Scientist: The target is a cupin type-2 domain-containing protein: MNKSPINKSDIHPINPLKGVYRKTLIYNDSVMLCHFTLEKNANIPMHSHKENQIGYVIKGQIKFLTDDNEFIVKEGDSYIFNSNEKHGALILENAEIIDIFNPSRQDYI

The starting design is a 79-residue minibinder: SIVDDIVDLALNGKDLDYEEREKALKKIVKKYGLDKKEEAMEEFVENVQQLMYASRSEGDNIEEFVEKLKKIVEEYKKQ

How does it sit?

Colleague: Every structure and binding outcome here is computed rather than measured. Binder D17, in a loop, and Y18 and R21, on helix 2, meet the target loop from N15 to K18. Binder helix 3 lays Q50, Y53, A54 and S57 along target N43 to H47, while its E46 reaches target K18.

Scientist: The first mutant changes Q to L at position 49 and Y to I at position 53. Q49 grazes target L17, while Y53 rests against L17, I44, P45 and H47. How does it rank against the start?

Colleague: Far below it in predicted binding, with no reliable pose. Losing the broad aromatic ring is a plausible cause, but the two edits cannot be separated.

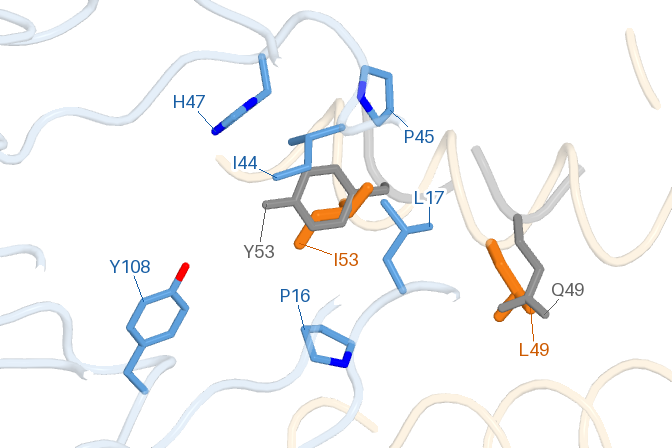
Y to I at position 53 and Q to L at position 49, with old side chains gray, new ones orange, and target P16, L17, I44, P45, H47 and Y108 blue. Here and below, any dashes link polar atoms that lie close in one sampled model; some don't hold up in repeat predictions, and the text doesn't count them.

Scientist: Does Y to M at position 53 alone, facing that same patch, enhance binding?

Colleague: No, predicted binding drops, and again the pose is uncertain. Flexible methionine is hydrophobic but probably cannot stand in for a flat ring.

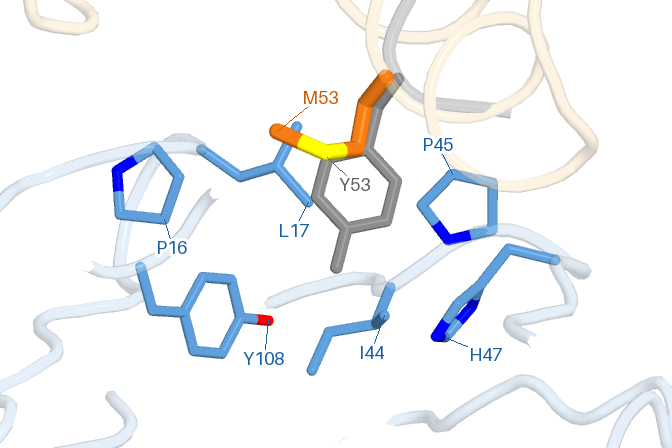
Y to M at position 53, with target P16, L17, I44, P45, H47 and Y108.

Scientist: Binder S57 touches target H47. With S to Y at position 57, would the binder hold more firmly?

Colleague: No, about as firmly in the prediction, so serine stays. Tyrosine finds no lasting contact, and binder D17 and Q50 lose their hydrogen bonds. Binder R56 gains salt bridges to target E51 and D107, though it nears the like-charged R105. Gains and losses may cancel.

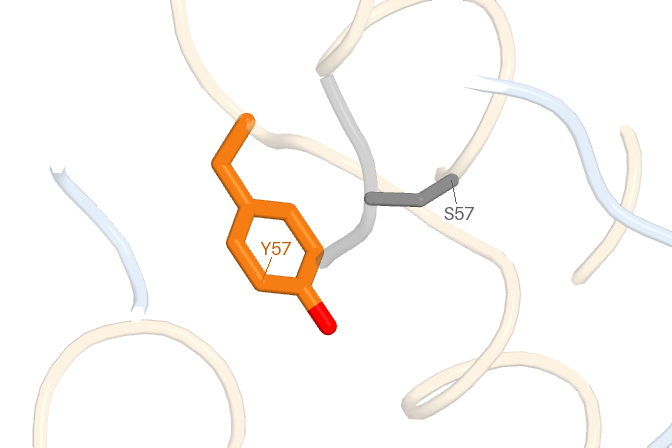
S to Y at position 57, with the old binder overlaid on the new pose.

Scientist: E58, on binder helix 3, only brushes target S48. Where does E to V at position 58 rank?

Colleague: Level with the start in predicted binding, so it is not kept. Valine makes no consistent contact, and there is apparently little to lose.

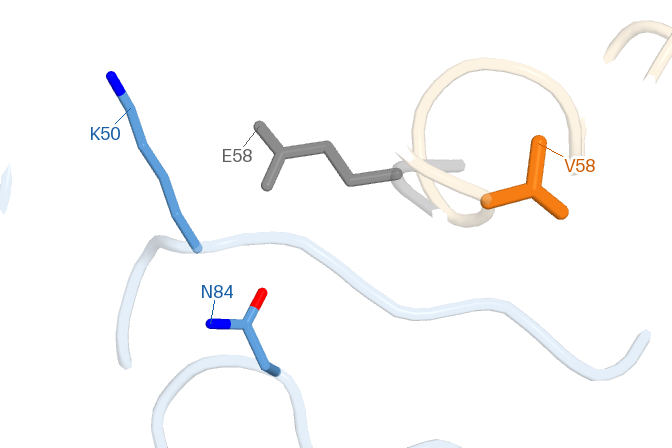
E to V at position 58, with target K50 and N84.

Scientist: Back at the serine beside target H47, does S to Q at position 57 enhance binding?

Colleague: Yes, predicted binding improves, making this the running best. Glutamine still touches H47 and hydrogen-bonds to target R105 and Y108, probably because its amide reaches farther. Binder E58 now contacts target S48 and bonds to its backbone, although binder A54 slips off target P45.

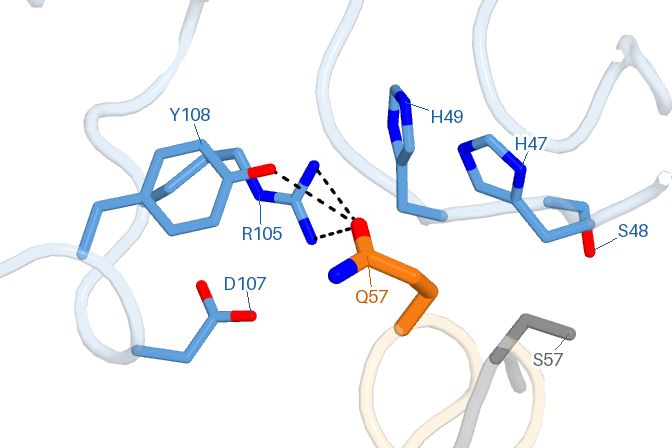
S to Q at position 57, with target H47, S48, H49, R105, D107 and Y108.

Scientist: Given that contact with target S48, would E to R at position 58 give a firmer hold?

Colleague: No, a weaker one is predicted. Arginine bonds to S48 only backbone to backbone, and the packing disappears. An acidic side chain may suit this spot because it can accept hydrogen bonds.

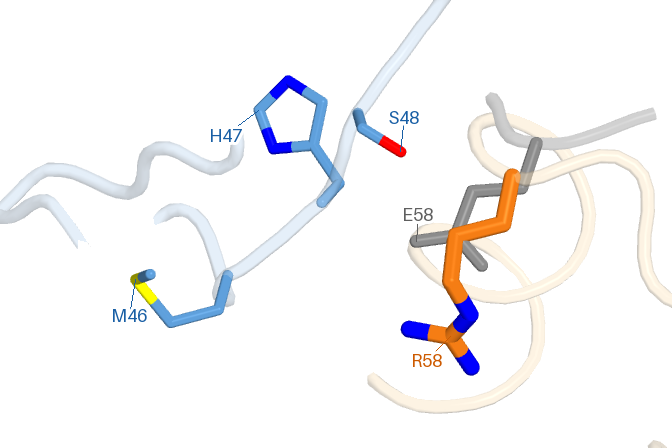
E to R at position 58, with target M46, H47 and S48.

Scientist: Binder E46 now just grazes target K18. How does E to Y at position 46 rank?

Colleague: Above the running best in predicted binding, so it is carried forward. Tyrosine only skims target N43. Binder E58 gains contact with target H47, while binder Q50 loses its bond to the N43 side chain. These shifts do not clearly explain the gain.

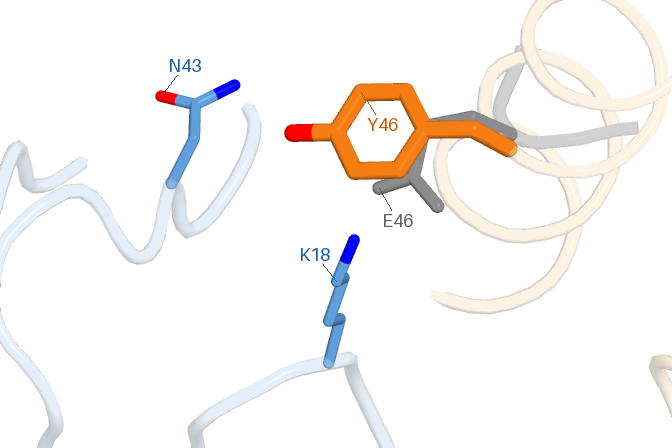
E to Y at position 46, with target K18 and N43.

Scientist: Binder Y18 lies against target N15, L17 and K18, sharing a backbone hydrogen bond with N15. Does Y to I at position 18 enhance binding?

Colleague: No, predicted binding falls sharply. Isoleucine touches the same residues, but the backbone bond goes, and binder D17 loses its hold on N15. Branching close to the backbone may disturb the local fit.

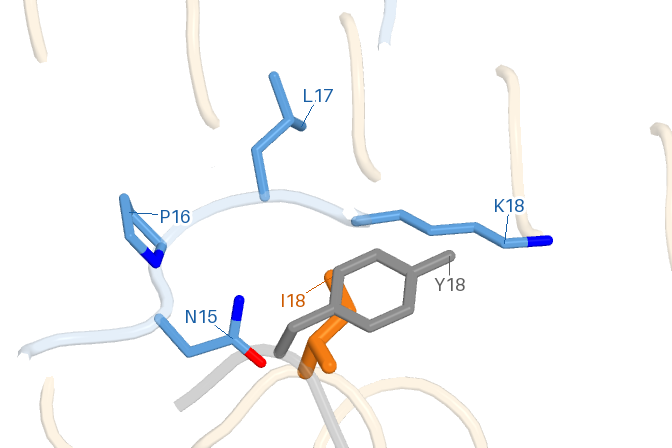
Y to I at position 18, with target N15, P16, L17 and K18.

Scientist: Replacing that same tyrosine, would Y to S at position 18 hold more firmly?

Colleague: No, the expected hold is about the same, so tyrosine stays. Serine keeps the backbone bond and touches target L17, adding hydrogen bonds to N15 and the K18 backbone. Binder Y46 bonds to target N43, while binder D17 loses its bond. Backbone pairing seems to matter more than bulk, with polar contacts perhaps compensating for the ring.

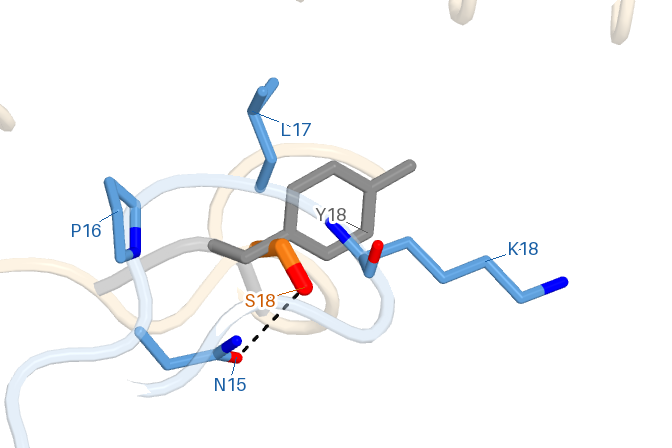
Y to S at position 18, with target N15, P16, L17 and K18.

Scientist: Binder Q50 bonds to the backbone of target N43 and leans on P45. Where does Q to N at position 50 rank?

Colleague: Below the running best in predicted binding. Asparagine keeps P45 but loses the bond, and binder E58 leaves target H47. The same amide on a shorter side chain probably cannot reach.

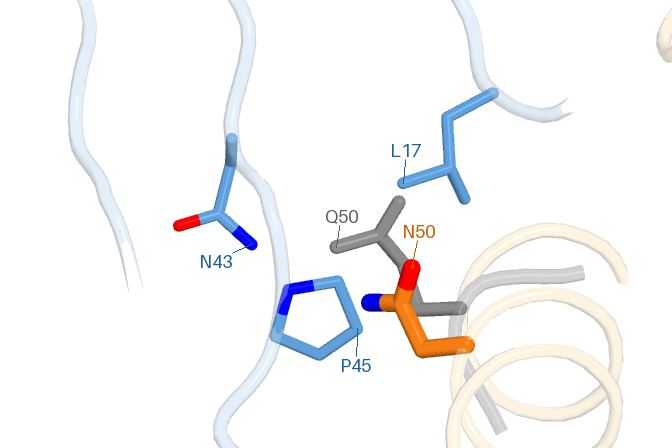
Q to N at position 50, with target L17, N43 and P45.

Scientist: Binder Y46 skims target N43, and binder A54 sits against target P45 in the running best. Does Y to N at position 46 with A to Y at position 54 enhance binding?

Colleague: No, predicted binding is far weaker, and no dependable pose emerges. A ring at 54 may crowd P45, but losing Y46 could also contribute.

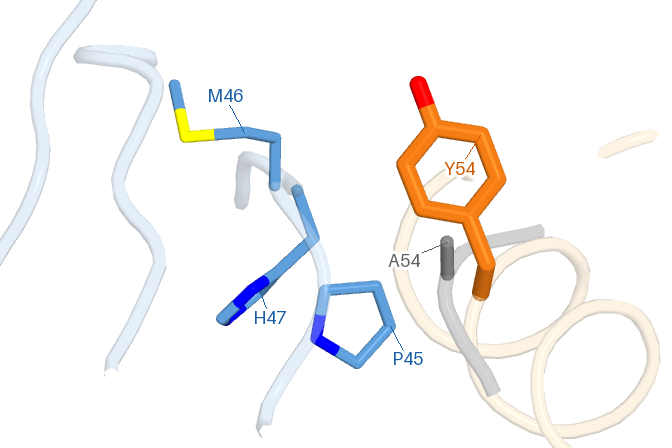
A to Y at position 54, with target P45, M46 and H47.

Scientist: Returning to the glutamine that meets target N43 and P45, would Q to S at position 50 tighten the hold?

Colleague: No, it is predicted to loosen it. Serine touches P45 but misses the N43 backbone. Binder Y46 gains a bond to N43, while binder E58 loses target H47. As with asparagine, short reach is the likely problem.

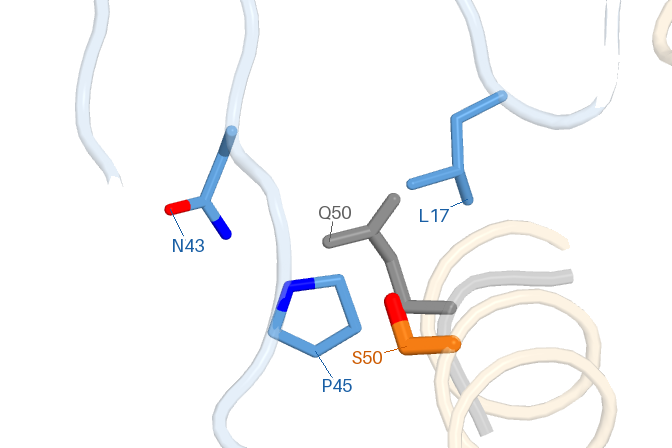
Q to S at position 50, with target L17, N43 and P45.

Scientist: Binder D17 touches target N15 and bonds to its backbone. How does D to H at position 17 rank?

Colleague: Below the running best, by prediction. Histidine keeps the contact without the bond, so aspartate is probably the better acceptor here. The mutant with serine at 18 tolerates losing that bond, but it gains others.

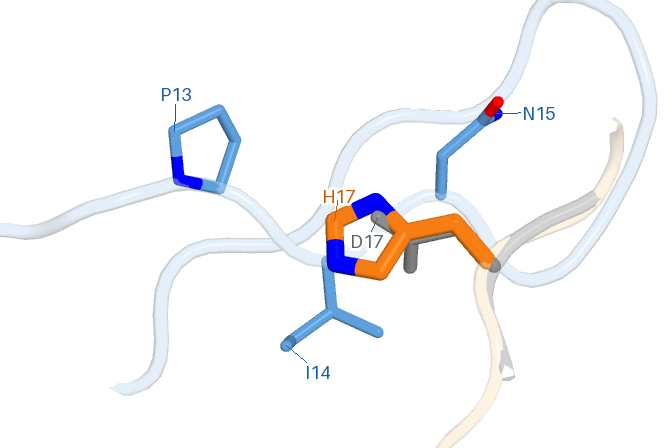
D to H at position 17, with target P13, I14 and N15.

Scientist: Binder Y53 now covers target P16, L17, I44, P45 and H47. Binder E58 touches target H47 and S48, bonding to the S48 backbone. Does Y to W at position 53 with E to D at position 58 enhance binding?

Colleague: Yes, predicted binding improves, and both edits join the running best. Tryptophan covers the same patch except P16, while aspartate bonds to both the backbone and side chain of S48. Binder Y46 settles against target K18, and binder Q57 loses its bond to target Y108. The larger ring, the shorter acid or both may be responsible.

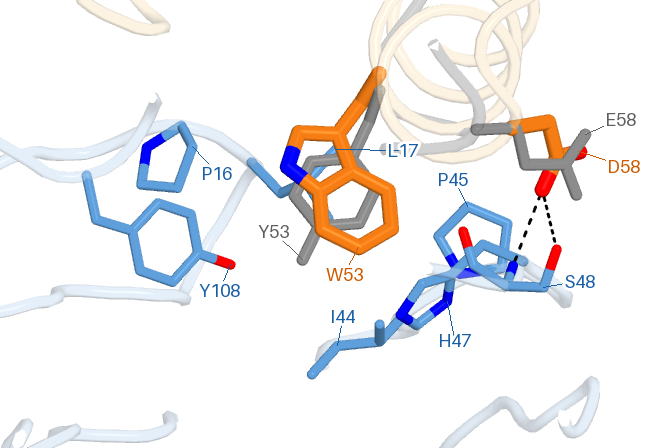
Y to W at position 53 and E to D at position 58, with target P16, L17, I44, P45, H47, S48 and Y108.

Scientist: Binder Q57 still touches target H47 and bonds to R105. Would Q to L at position 57 hold more firmly?

Colleague: No, less firmly in the prediction. Leucine makes no stable contact, and binder D58 loses its bonds to target S48. The polar amide probably helps anchor this part of helix 3.

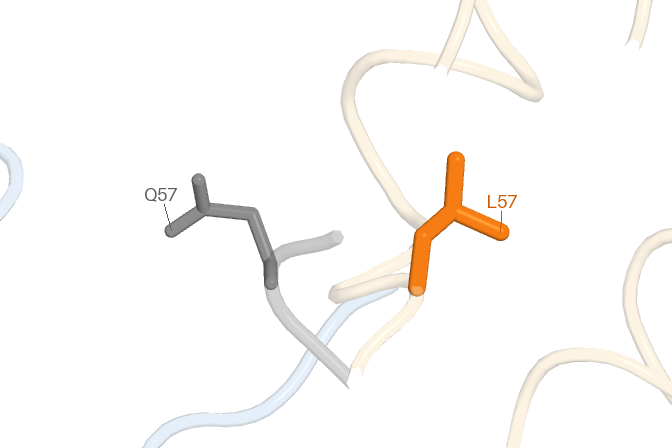
Q to L at position 57, with the old binder overlaid on the new pose.

Scientist: K36, in a binder loop, has no persistent target contact. Where does K to G at position 36 rank?

Colleague: Level with the running best in predicted binding, so lysine stays. Glycine makes no lasting contact either, as expected away from the interface.

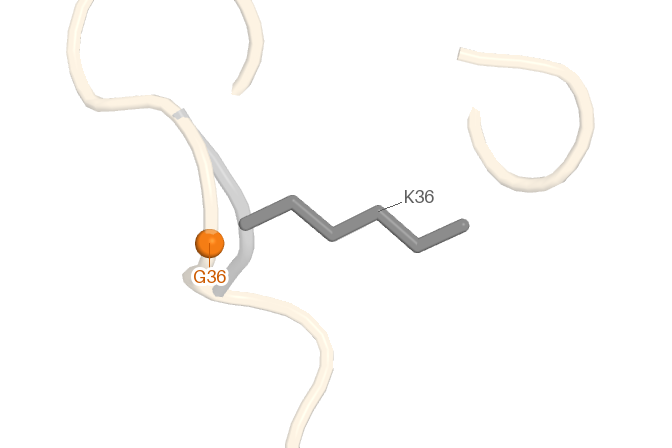
K to G at position 36 of the binder.

Scientist: Which design is best overall?

Colleague: The one combining E to Y at position 46, Y to W at position 53, S to Q at position 57 and E to D at position 58. It has a confidently modelled interface and far better predicted binding than the start: SIVDDIVDLALNGKDLDYEEREKALKKIVKKYGLDKKEEAMEEFVYNVQQLMWASRQDGDNIEEFVEKLKKIVEEYKKQ

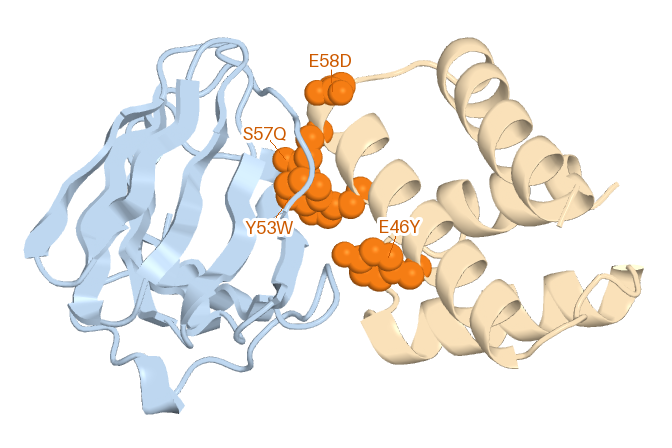
The final complex, with the target pale blue, the binder pale orange and side chains that differ from the start as orange spheres.

Scientist: So what does this target want from a binder?

Colleague: The predictions favor a broad aromatic at binder position 53, over target L17, I44, P45 and H47, flanked by polar side chains of suitable reach. That means glutamine at 50 for the target N43 backbone, glutamine at 57 for target H47 and R105, and an acid at 58 for target S48. For target N15, they favor aspartate at binder position 17 and a residue at 18 that preserves backbone pairing, as tyrosine and serine do. Tyrosine at 46 helps for unclear reasons.

They argue against isoleucine at 18, histidine at 17, shorter side chains at 50, nonaromatic ones at 53, leucine at 57 and arginine at 58. Bulk at 54 is also suspect, though it appears only alongside another edit.